User: The target is 2,3-bisphosphoglycerate-dependent phosphoglycerate mutase from Xylella fastidiosa.

Target sequence: MTRKLVLLRHGQSQWNSMNRFTGWVDIGLTEQGHQEATMAGHLMKEEGLEFDVAHTSLLKRAIHTLQDALKALDQDWLPIYKSWRLNERHYGALQGLDKIDTAAKHGEEQVNIWRRSYDIQPPPIDLDDPSHPMRDRRYAALDRKVLPVTESLKNTLERVLPYWNDAIAPQLNDNKTVLISAHGNSLRALYKYLNQESDEKILNVNIPTGIPLLFELSDTLQVVSYRYLGDPDAAQRASEMVANQGKAK

Starting nanobody: EVQLVESGGGLVQPGGSLTLSCAASGFTVSDYDMAWYRQAPGKKRELVAGILLLGVTYYADSVKGRFTISRDNAKNSVYLQMNSLRAEDTAVYYCAAQKQSPDDDGYSEKYWGQGTLVTVSS

This is the structural model for those sequences.
């Protein structure tokens, strides 16, 4: 009757544990991250979810989260599609920097503007930066004009939506149950689009790791309902905005 | 002020049991991902067990089936029940609290306790 879509944020990465901006740097999961992903698979299995197809980014932390979750579901055999359009927000020149040291250098207010504004970009990387996506073979088929050197959340949403329209929505219209494993900002972009959230309200949305977000969609792909899997009261608290920011000492 | 205080460490024989406690103040444990880590002399600090915000638990492979993490919201505390202890479990055990950032790629807050020593003598 309803179309089913599940959003899954990747588990903790090595740079999450080190409190570093990651973005498009291809950092892997910690042991905790793998266990979060496995438990997400168990939650989906307990829900009785049977997927037809999965989508993920080109970044290993999201790919490995999907692999761990599908293993726990016993659904490893699914067709899996990977797209750069589901990559995390590109944090520009902030990528790799310690969040506390960055706040000490630029001020906490400036760092919060970069992290939590809808349409403000971090400083861009230089063209000769070794981390520039033009030097990465995984993006070699892409037009250099589409490769980011920085992104706001708005920019992330703008490059995610064509993939939704061209790859994901047609599968949902064909009555397929879809799993997406991706990142905090790229999933919030989809969340914003699906729920028609304002630019201001999306800044307060948190999609927690390890807790799949199940959407039930109408035959016109409008949201009928959505809920986090697991305990409803605990899931609501998990989706609430983080009250405190990382502080410089 | 945020504070985590571990207790319950001590000397135990192989095959024995201990319960570690982590009492939190300055925040509510049910709002955070809570975890136990340990550090043996000359080794890196390693994850032992965690309890996610929604109560989902996870364990390092080396302790699965022997250790159990739990949370008591009324006492604002987290526990680690350690059974079938082995010499390799000897370490200082640390409680940690962390909360993930909505803008992704990191935890906004991470706090550590001072640690409690567990010695498994053979």
């Amino acid at each position: 009757m309803t179309r089913k879509l599940v959003l899954l944020r990747h588990g903790q990465s090595q740079w999450n544990s080190m409190n570093r901006f990651t973005g498009w740097v291809d950092i892997g999961l910690t042991e905790q991250g793998h266990q979060e992903a496995t438990m997400a698979g168990h939650l989906m299995k307990e829900e009785g979810l049977e997927f037809d197809v999965a989508h993920t980014s080109l970044l290993k932390r999201a790919i490995h989260t999907l692999q761990d979750a599908l293993k726990a579901l016993d659904q490893d055999w699914l067709p899996i599609y990977k797209s750069w359009r589901l990559n995390e927000r590109h944090y520009g020149a902030l990528q790799g920097l310690d969040k506390i040291d960055t706040a000490a250098k630029h001020g906490e207010e400036q760092v919060n503007i970069w992290r939590r504004s809808y349409d403000i970009q971090p400083p861009p990387i230089d063209l000769d930066d070794p981390s520039h996506p033009m030097r990465d073979r995984r993006y070699a088929a892409l037009d250099r004009k589409v490769l980011p050197v920085t992104e706001s959340l708005k920019n992330t949403l703008e490059r995610v939506l064509p993939y939704w329209n061209d790859a994901i929505a047609p599968q949902l219209n064909d009555n397929k149950t879809v799993l997406i494993s991706a990142h905090g900002n790229s999933l919030r972009a989809l969340y914003k689009y699906l729920n028609q959230e304002s630019d201001e309200k999306i800044l307060n949305v948190n999609i927690p790791t390890g807790i799949p977000l199940l959407f039930e969609l109408s035959d016109t792909l409008q949201v009928v309902s959505y809920r986090y899997l697991g305990d409803p009261d605990a899931a609501q608290r998990a989706s609430e905005m983080v009250a405190n920011q990382g502080k410089a000492k | 002020e945020v504070q985590l205080v571990e207790s319950g460490g001590g000397l135990v024989q192989p095959g024995g049991s201990l319960t570690l406690s982590c009492a939190a103040s300055g925040f509510t444990v049910s709002d955070y991902d809570m975890a136990w880590y340990r550090q043996a002399p000359g080794k890196k600090r390693e994850l032992v067990a965690g309890i996610l915000l929604l109560g989902v638990t996870y364990y390092a492979d080396s302790v699965k089936g022997r250790f159990t993490i739990s949370r008591d919201n009324a006492k604002n505390s987290v526990y680690l029940q350690m059974n079938s202890l082995r010499a390799e479990d000897t370490a200082v055990y640390y409680c940690a609290a962390q909360k993930q950032s909505p803008d992704d790629d990191g935890y906004s807050e991470k706090y550590w306790g001072q640690g409690t020593l567990v010695t498994v003598s053979s």

Advisor: Every structure and binding outcome here comes from computation rather than experiment.

User: Numbering each chain sequentially, the first design is D104E in the binder's CDR3. D104 forms a salt bridge with target R9, hydrogen-bonds to H10 and lies against the like-charged E88. What does a longer acid do?

Advisor: The design ranks about the same, so the start remains the running best. E104 only grazes target N16 and K99. Elsewhere, binder Q100 gains a hydrogen bond to the target's T209 backbone, and binder D105 loses contact with T22. Relief from E88's repulsion may help offset the lost bonds.

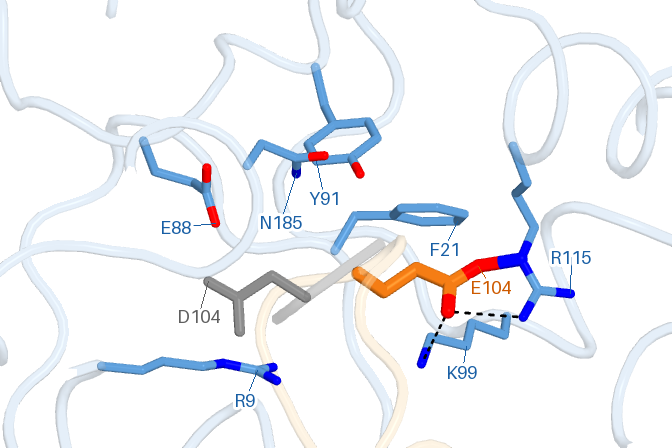
D104E is shown with the old side chain in gray, the new one in orange and target residues, including R9, E88 and K99, in blue. Here and below, any dashes link polar atoms that lie close in one sampled model; some don't hold up in repeat predictions, and the text doesn't count them.

User: In CDR2, L54 rests against target I211, A234 and A238. What happens with L54G?

Advisor: Predicted affinity decreases, and leucine stays. The model cannot place this variant reliably, so its contacts are unknown. Glycine plausibly gives up hydrophobic packing and loosens the loop.

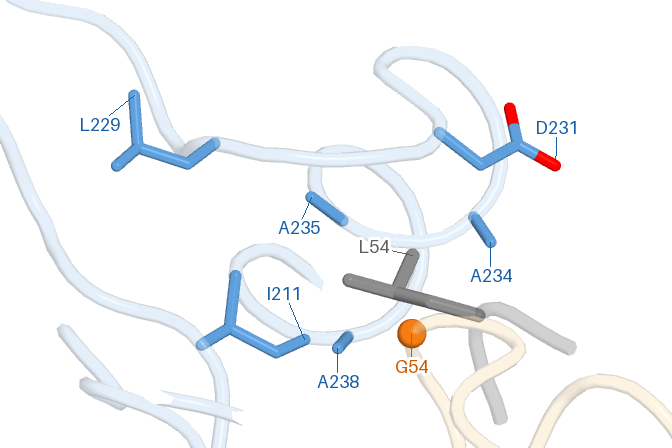
L54G is shown near target I211, A234 and A238.

User: S30 in CDR1 just brushes target R237. How does S30R fare?

Advisor: The ranking hardly moves, and the edit is dropped. R30 lies against target R237, where added contact may be cancelled by repulsion between positive charges. Binder D105 also trades target T22 and R61 for F21 and a salt bridge with R115.

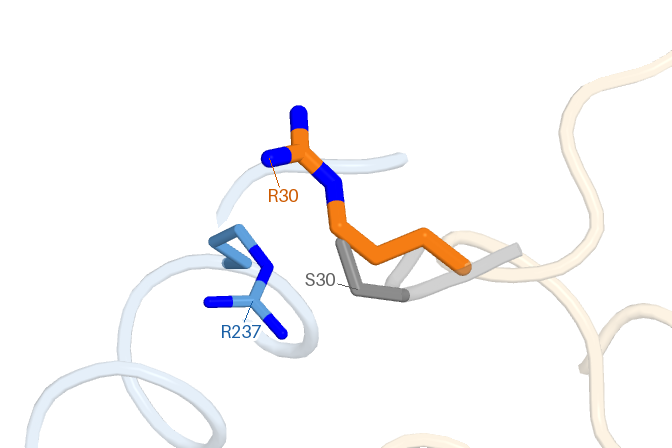
S30R is shown beside target R237.

User: Y58 in CDR2 hydrogen-bonds to target Q32 and leans on Q32 and Q35. What about Y58N?

Advisor: This design ranks worse, so tyrosine is retained. N58 holds no lasting contact, and the binder shifts, bringing L54 onto target Y228 and Q100 into a hydrogen bond with the T209 backbone. Asparagine is probably too short to replace a ring that offers the glutamines both a flat surface and a hydroxyl.

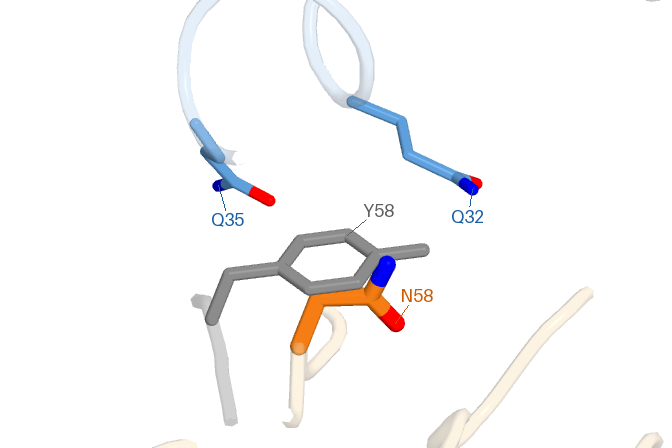
Y58N is shown with target Q32 and Q35.

User: Q100 in CDR3 sits against target T209. What does Q100Y give?

Advisor: It lowers predicted affinity and is set aside. No dependable binding geometry emerges, so contacts cannot explain the result. One possibility is that a rigid ring fits poorly where a flexible glutamine can adapt.

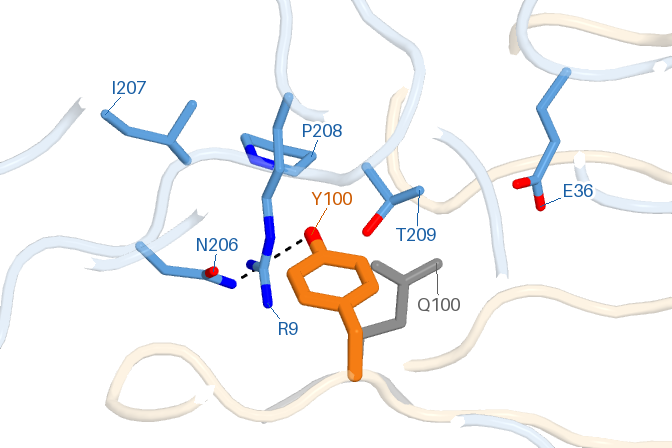
Q100Y is shown near target N206, P208 and T209.

User: S108, also in CDR3, makes only glancing contact with target Q245. How does S108G compare?

Advisor: It ranks better and becomes the running best. G108 itself merely skims target N19, but binder Y107 now meets N16 and binder Q100 hydrogen-bonds to the T209 backbone, while D105 leaves target T22. Glycine allows backbone angles that serine disfavors, which may help its neighbors settle.

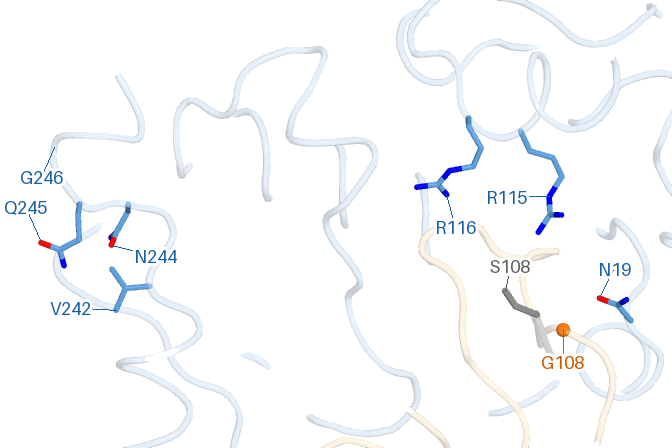
S108G is shown with target residues including N19 and Q245.

User: With G108 in place, binder S101 hydrogen-bonds through its backbone to target R9. What follows from S101D?

Advisor: Predicted affinity is essentially unchanged, so serine stays. D101 keeps the backbone bond and adds salt bridges with target R115 and R116, while binder D105 touches and hydrogen-bonds to T22. The cost of stripping water from these charges may consume what pairing them gains.

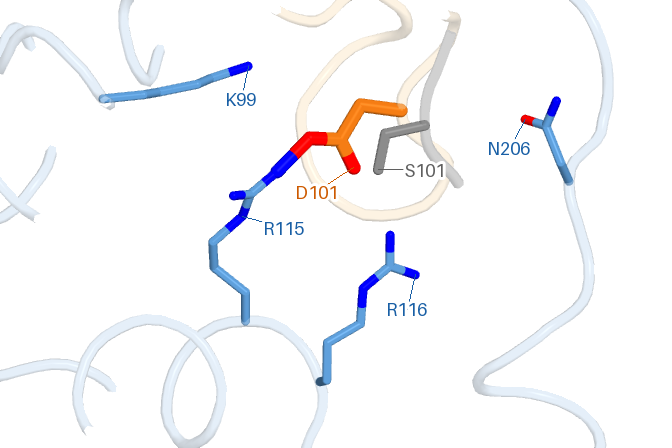
S101D is shown near target R115 and R116.

User: Binder P102 touches target R116 and N206, and its backbone hydrogen-bonds to R188. Does P102A change anything?

Advisor: The design ranks about level with the running best and is not adopted. A102 retains the R188 bond and the N206 contact, suggesting that the proline ring and its contact with R116 contribute little.

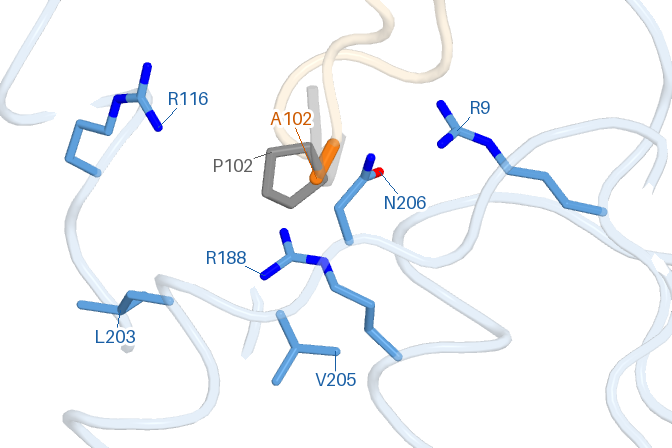
P102A is shown among target R116, R188 and N206.

User: In the running best, binder L54 contacts target I211 and Y228. What about L54M?

Advisor: There is no real change in predicted affinity, and leucine remains. M54 lies against target I211, A234 and A235, while binder P102 loses its backbone bond to R188. Unlike glycine, methionine probably supplies about as much hydrophobic surface as leucine.

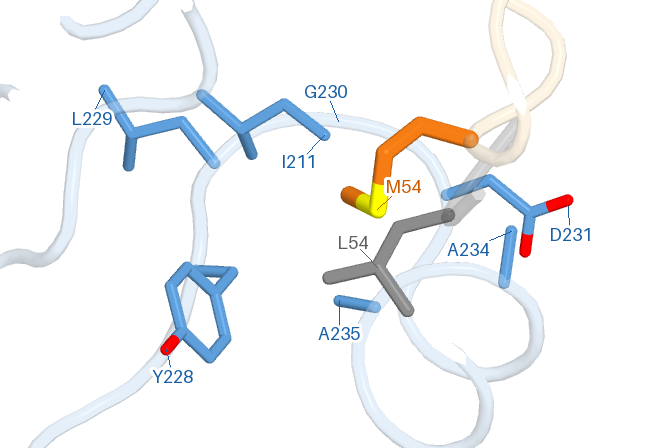
L54M is shown with target I211, Y228, A234 and A235.

User: Binder D104 now hydrogen-bonds to target H10, bonds to N16 through its backbone and sits against E88. How does D104E do alongside G108?

Advisor: Again it ranks about the same, and aspartate stays. E104 keeps the N16 bond, touches target T22 and forms a salt bridge with R61, but lacks the H10 bond and remains beside E88. This looks like an even exchange in a pocket of mixed charge.

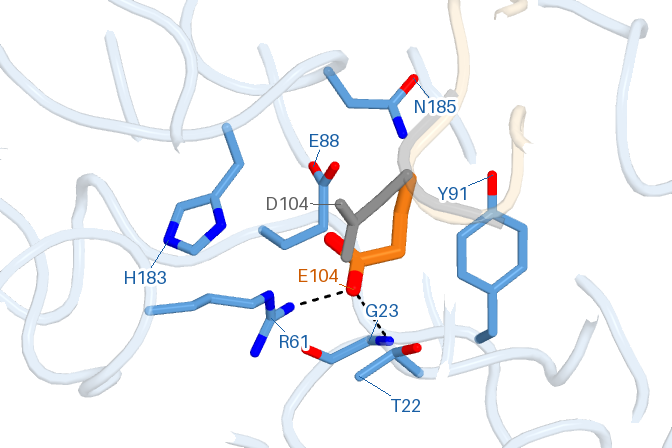
D104E is shown near target T22, R61 and E88.

User: V56 in CDR2 nestles against target M39, L43 and I211. What is the effect of V56I?

Advisor: Predicted affinity increases, and V56I joins S108G in the running best. I56 touches the same residues, and binder G108 gains a backbone hydrogen bond to target N19. The extra carbon probably fills this hydrophobic patch more completely while preserving valine's branched shape.

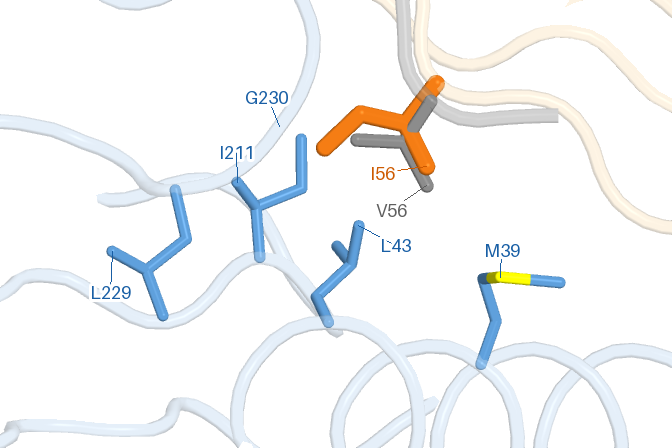
V56I is shown with target M39, L43 and I211.

User: Y107 in CDR3 lies across target Q12, N16 and T209 and hydrogen-bonds to T209. How does Y107A turn out?

Advisor: It ranks worse and is discarded. A107 has only faint contact with target N16, N19 and K99, although binder Q100 picks up P208. The tyrosine likely bridges separate target loops with its ring and hydroxyl, which a methyl group cannot do.

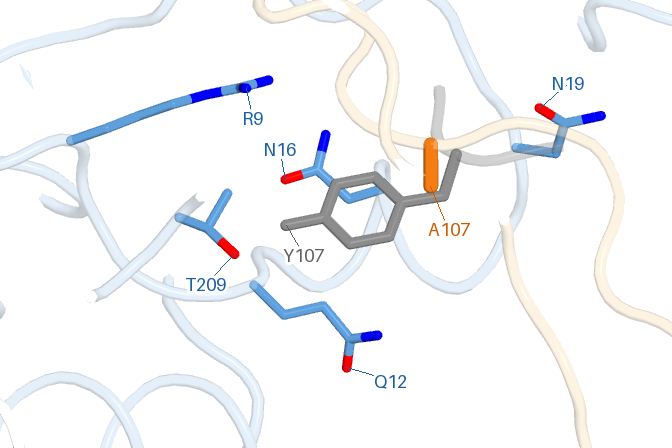
Y107A is shown beside target Q12, N16 and T209.

User: Binder D105 currently touches target F21 and Y91. What does D105E do?

Advisor: Predicted affinity decreases, so aspartate is kept. E105 still meets F21 and hydrogen-bonds to the target's T22 backbone, but it comes close to E88, and binder G108 loses its bond to N19. Charge repulsion and that lost bond may outweigh the new one.

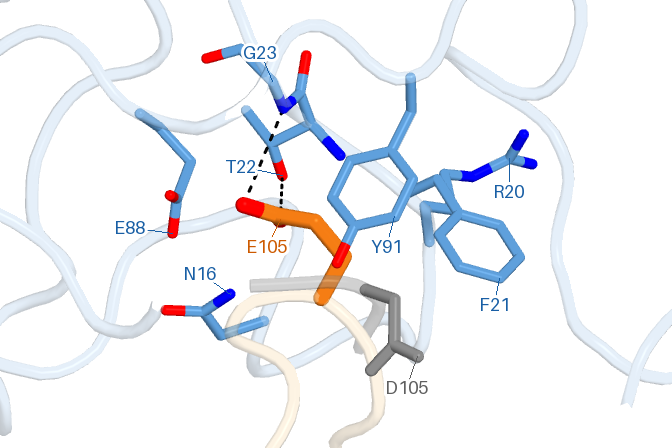
D105E is shown among target F21, T22, E88 and Y91.

User: Binder L54 now contacts target P208, I211, Y228, A234 and R237, with a backbone hydrogen bond to R237. What comes of L54F?

Advisor: The design ranks better, and F54 is carried forward with I56 and G108. The ring keeps target I211 and Y228 and extends along G230, D231 and P232, though the R237 bond and G108's bond to N19 disappear. Since methionine only matches leucine, the broad, flat aromatic face may be what suits this stretch.

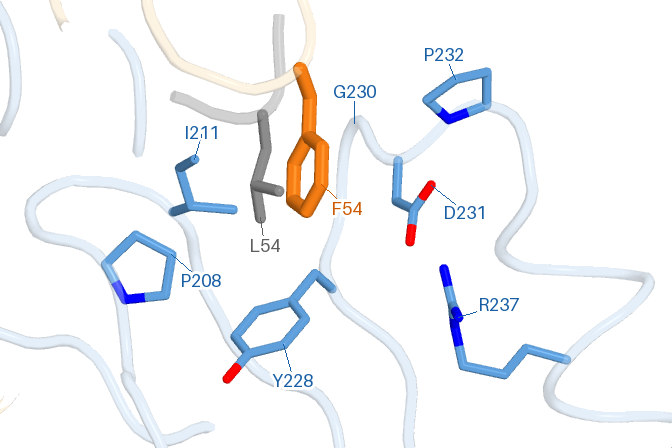
L54F is shown with target I211, Y228, G230, D231 and P232.

User: Nearby, binder I56 touches target M39, L43, I211 and G230. How does I56A compare?

Advisor: It ranks far worse, and isoleucine stays. A56 reaches only M39, and binder F54 gains target P208 but loses G230, D231 and P232. Position 56 therefore seems both to fill its own patch and to support the neighboring ring, which could explain so large a loss.

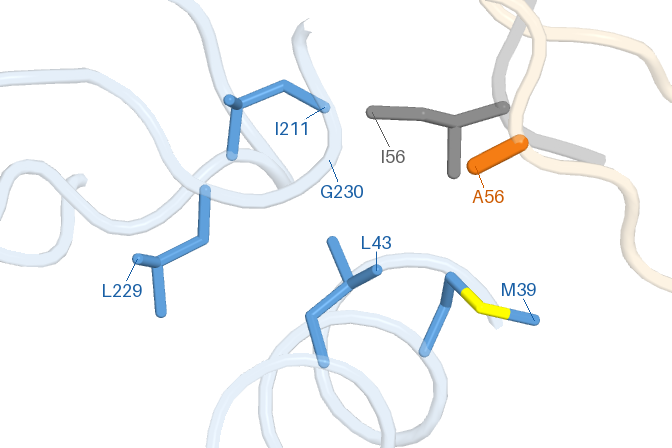
I56A is shown near target M39, L43, I211 and G230.

User: In the running best, binder D105 rests on target F21. What happens with D105W?

Advisor: Predicted affinity decreases, and the edit is left out. W105 touches target F21, V111 and R115, while binder P102 loses its packing against R188. Both glutamate and tryptophan rank below aspartate, so a larger side chain here may disturb the rest of the loop.

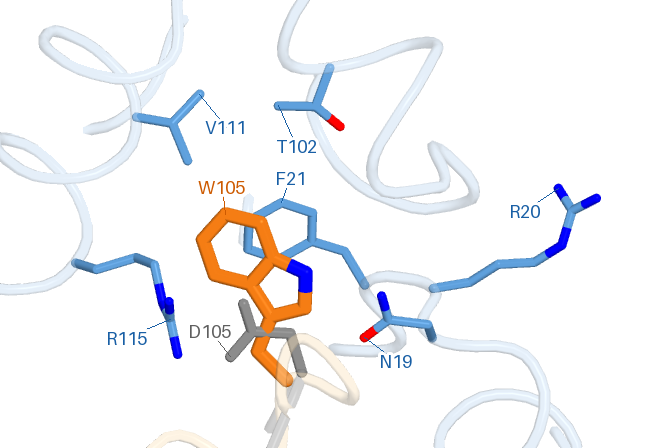
D105W is shown with target F21, V111 and R115.

User: Which design ranks best overall?

Advisor: The one carrying L54F, V56I and S108G ranks far better than the start, and its interface is predicted with confidence.

Its sequence is: EVQLVESGGGLVQPGGSLTLSCAASGFTVSDYDMAWYRQAPGKKRELVAGILLFGITYYADSVKGRFTISRDNAKNSVYLQMNSLRAEDTAVYYCAAQKQSPDDDGYGEKYWGQGTLVTVSS

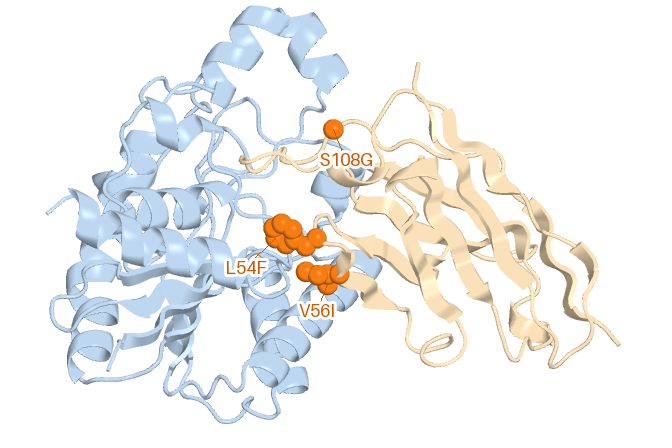
The whole final complex is shown with the target in pale blue, the binder in pale orange and the side chains that differ from the start as orange spheres.

User: What does this target want from a binder?

Advisor: The predictions favor substantial hydrophobic side chains in CDR2: an aromatic ring at 54 against target I211, Y228 and G230 to P232, and isoleucine at 56 against M39, L43 and I211. They also favor tyrosines on polar surfaces, with binder Y58 at target Q32 and Q35, and binder Y107 at Q12, N16 and T209.

In CDR3, they favor glycine at 108, glutamine at 100 to bond with target T209, and a compact aspartate at 105. Binder D103 and D104 form modelled salt bridges with target R115 and R61 respectively, though no edit tests 103 and either acid serves at 104.

They disfavor shrinking 54, 56, 58 or 107 and enlarging 100 or 105. Adding charge at 30 or 101 brings no predicted gain, even where new salt bridges appear.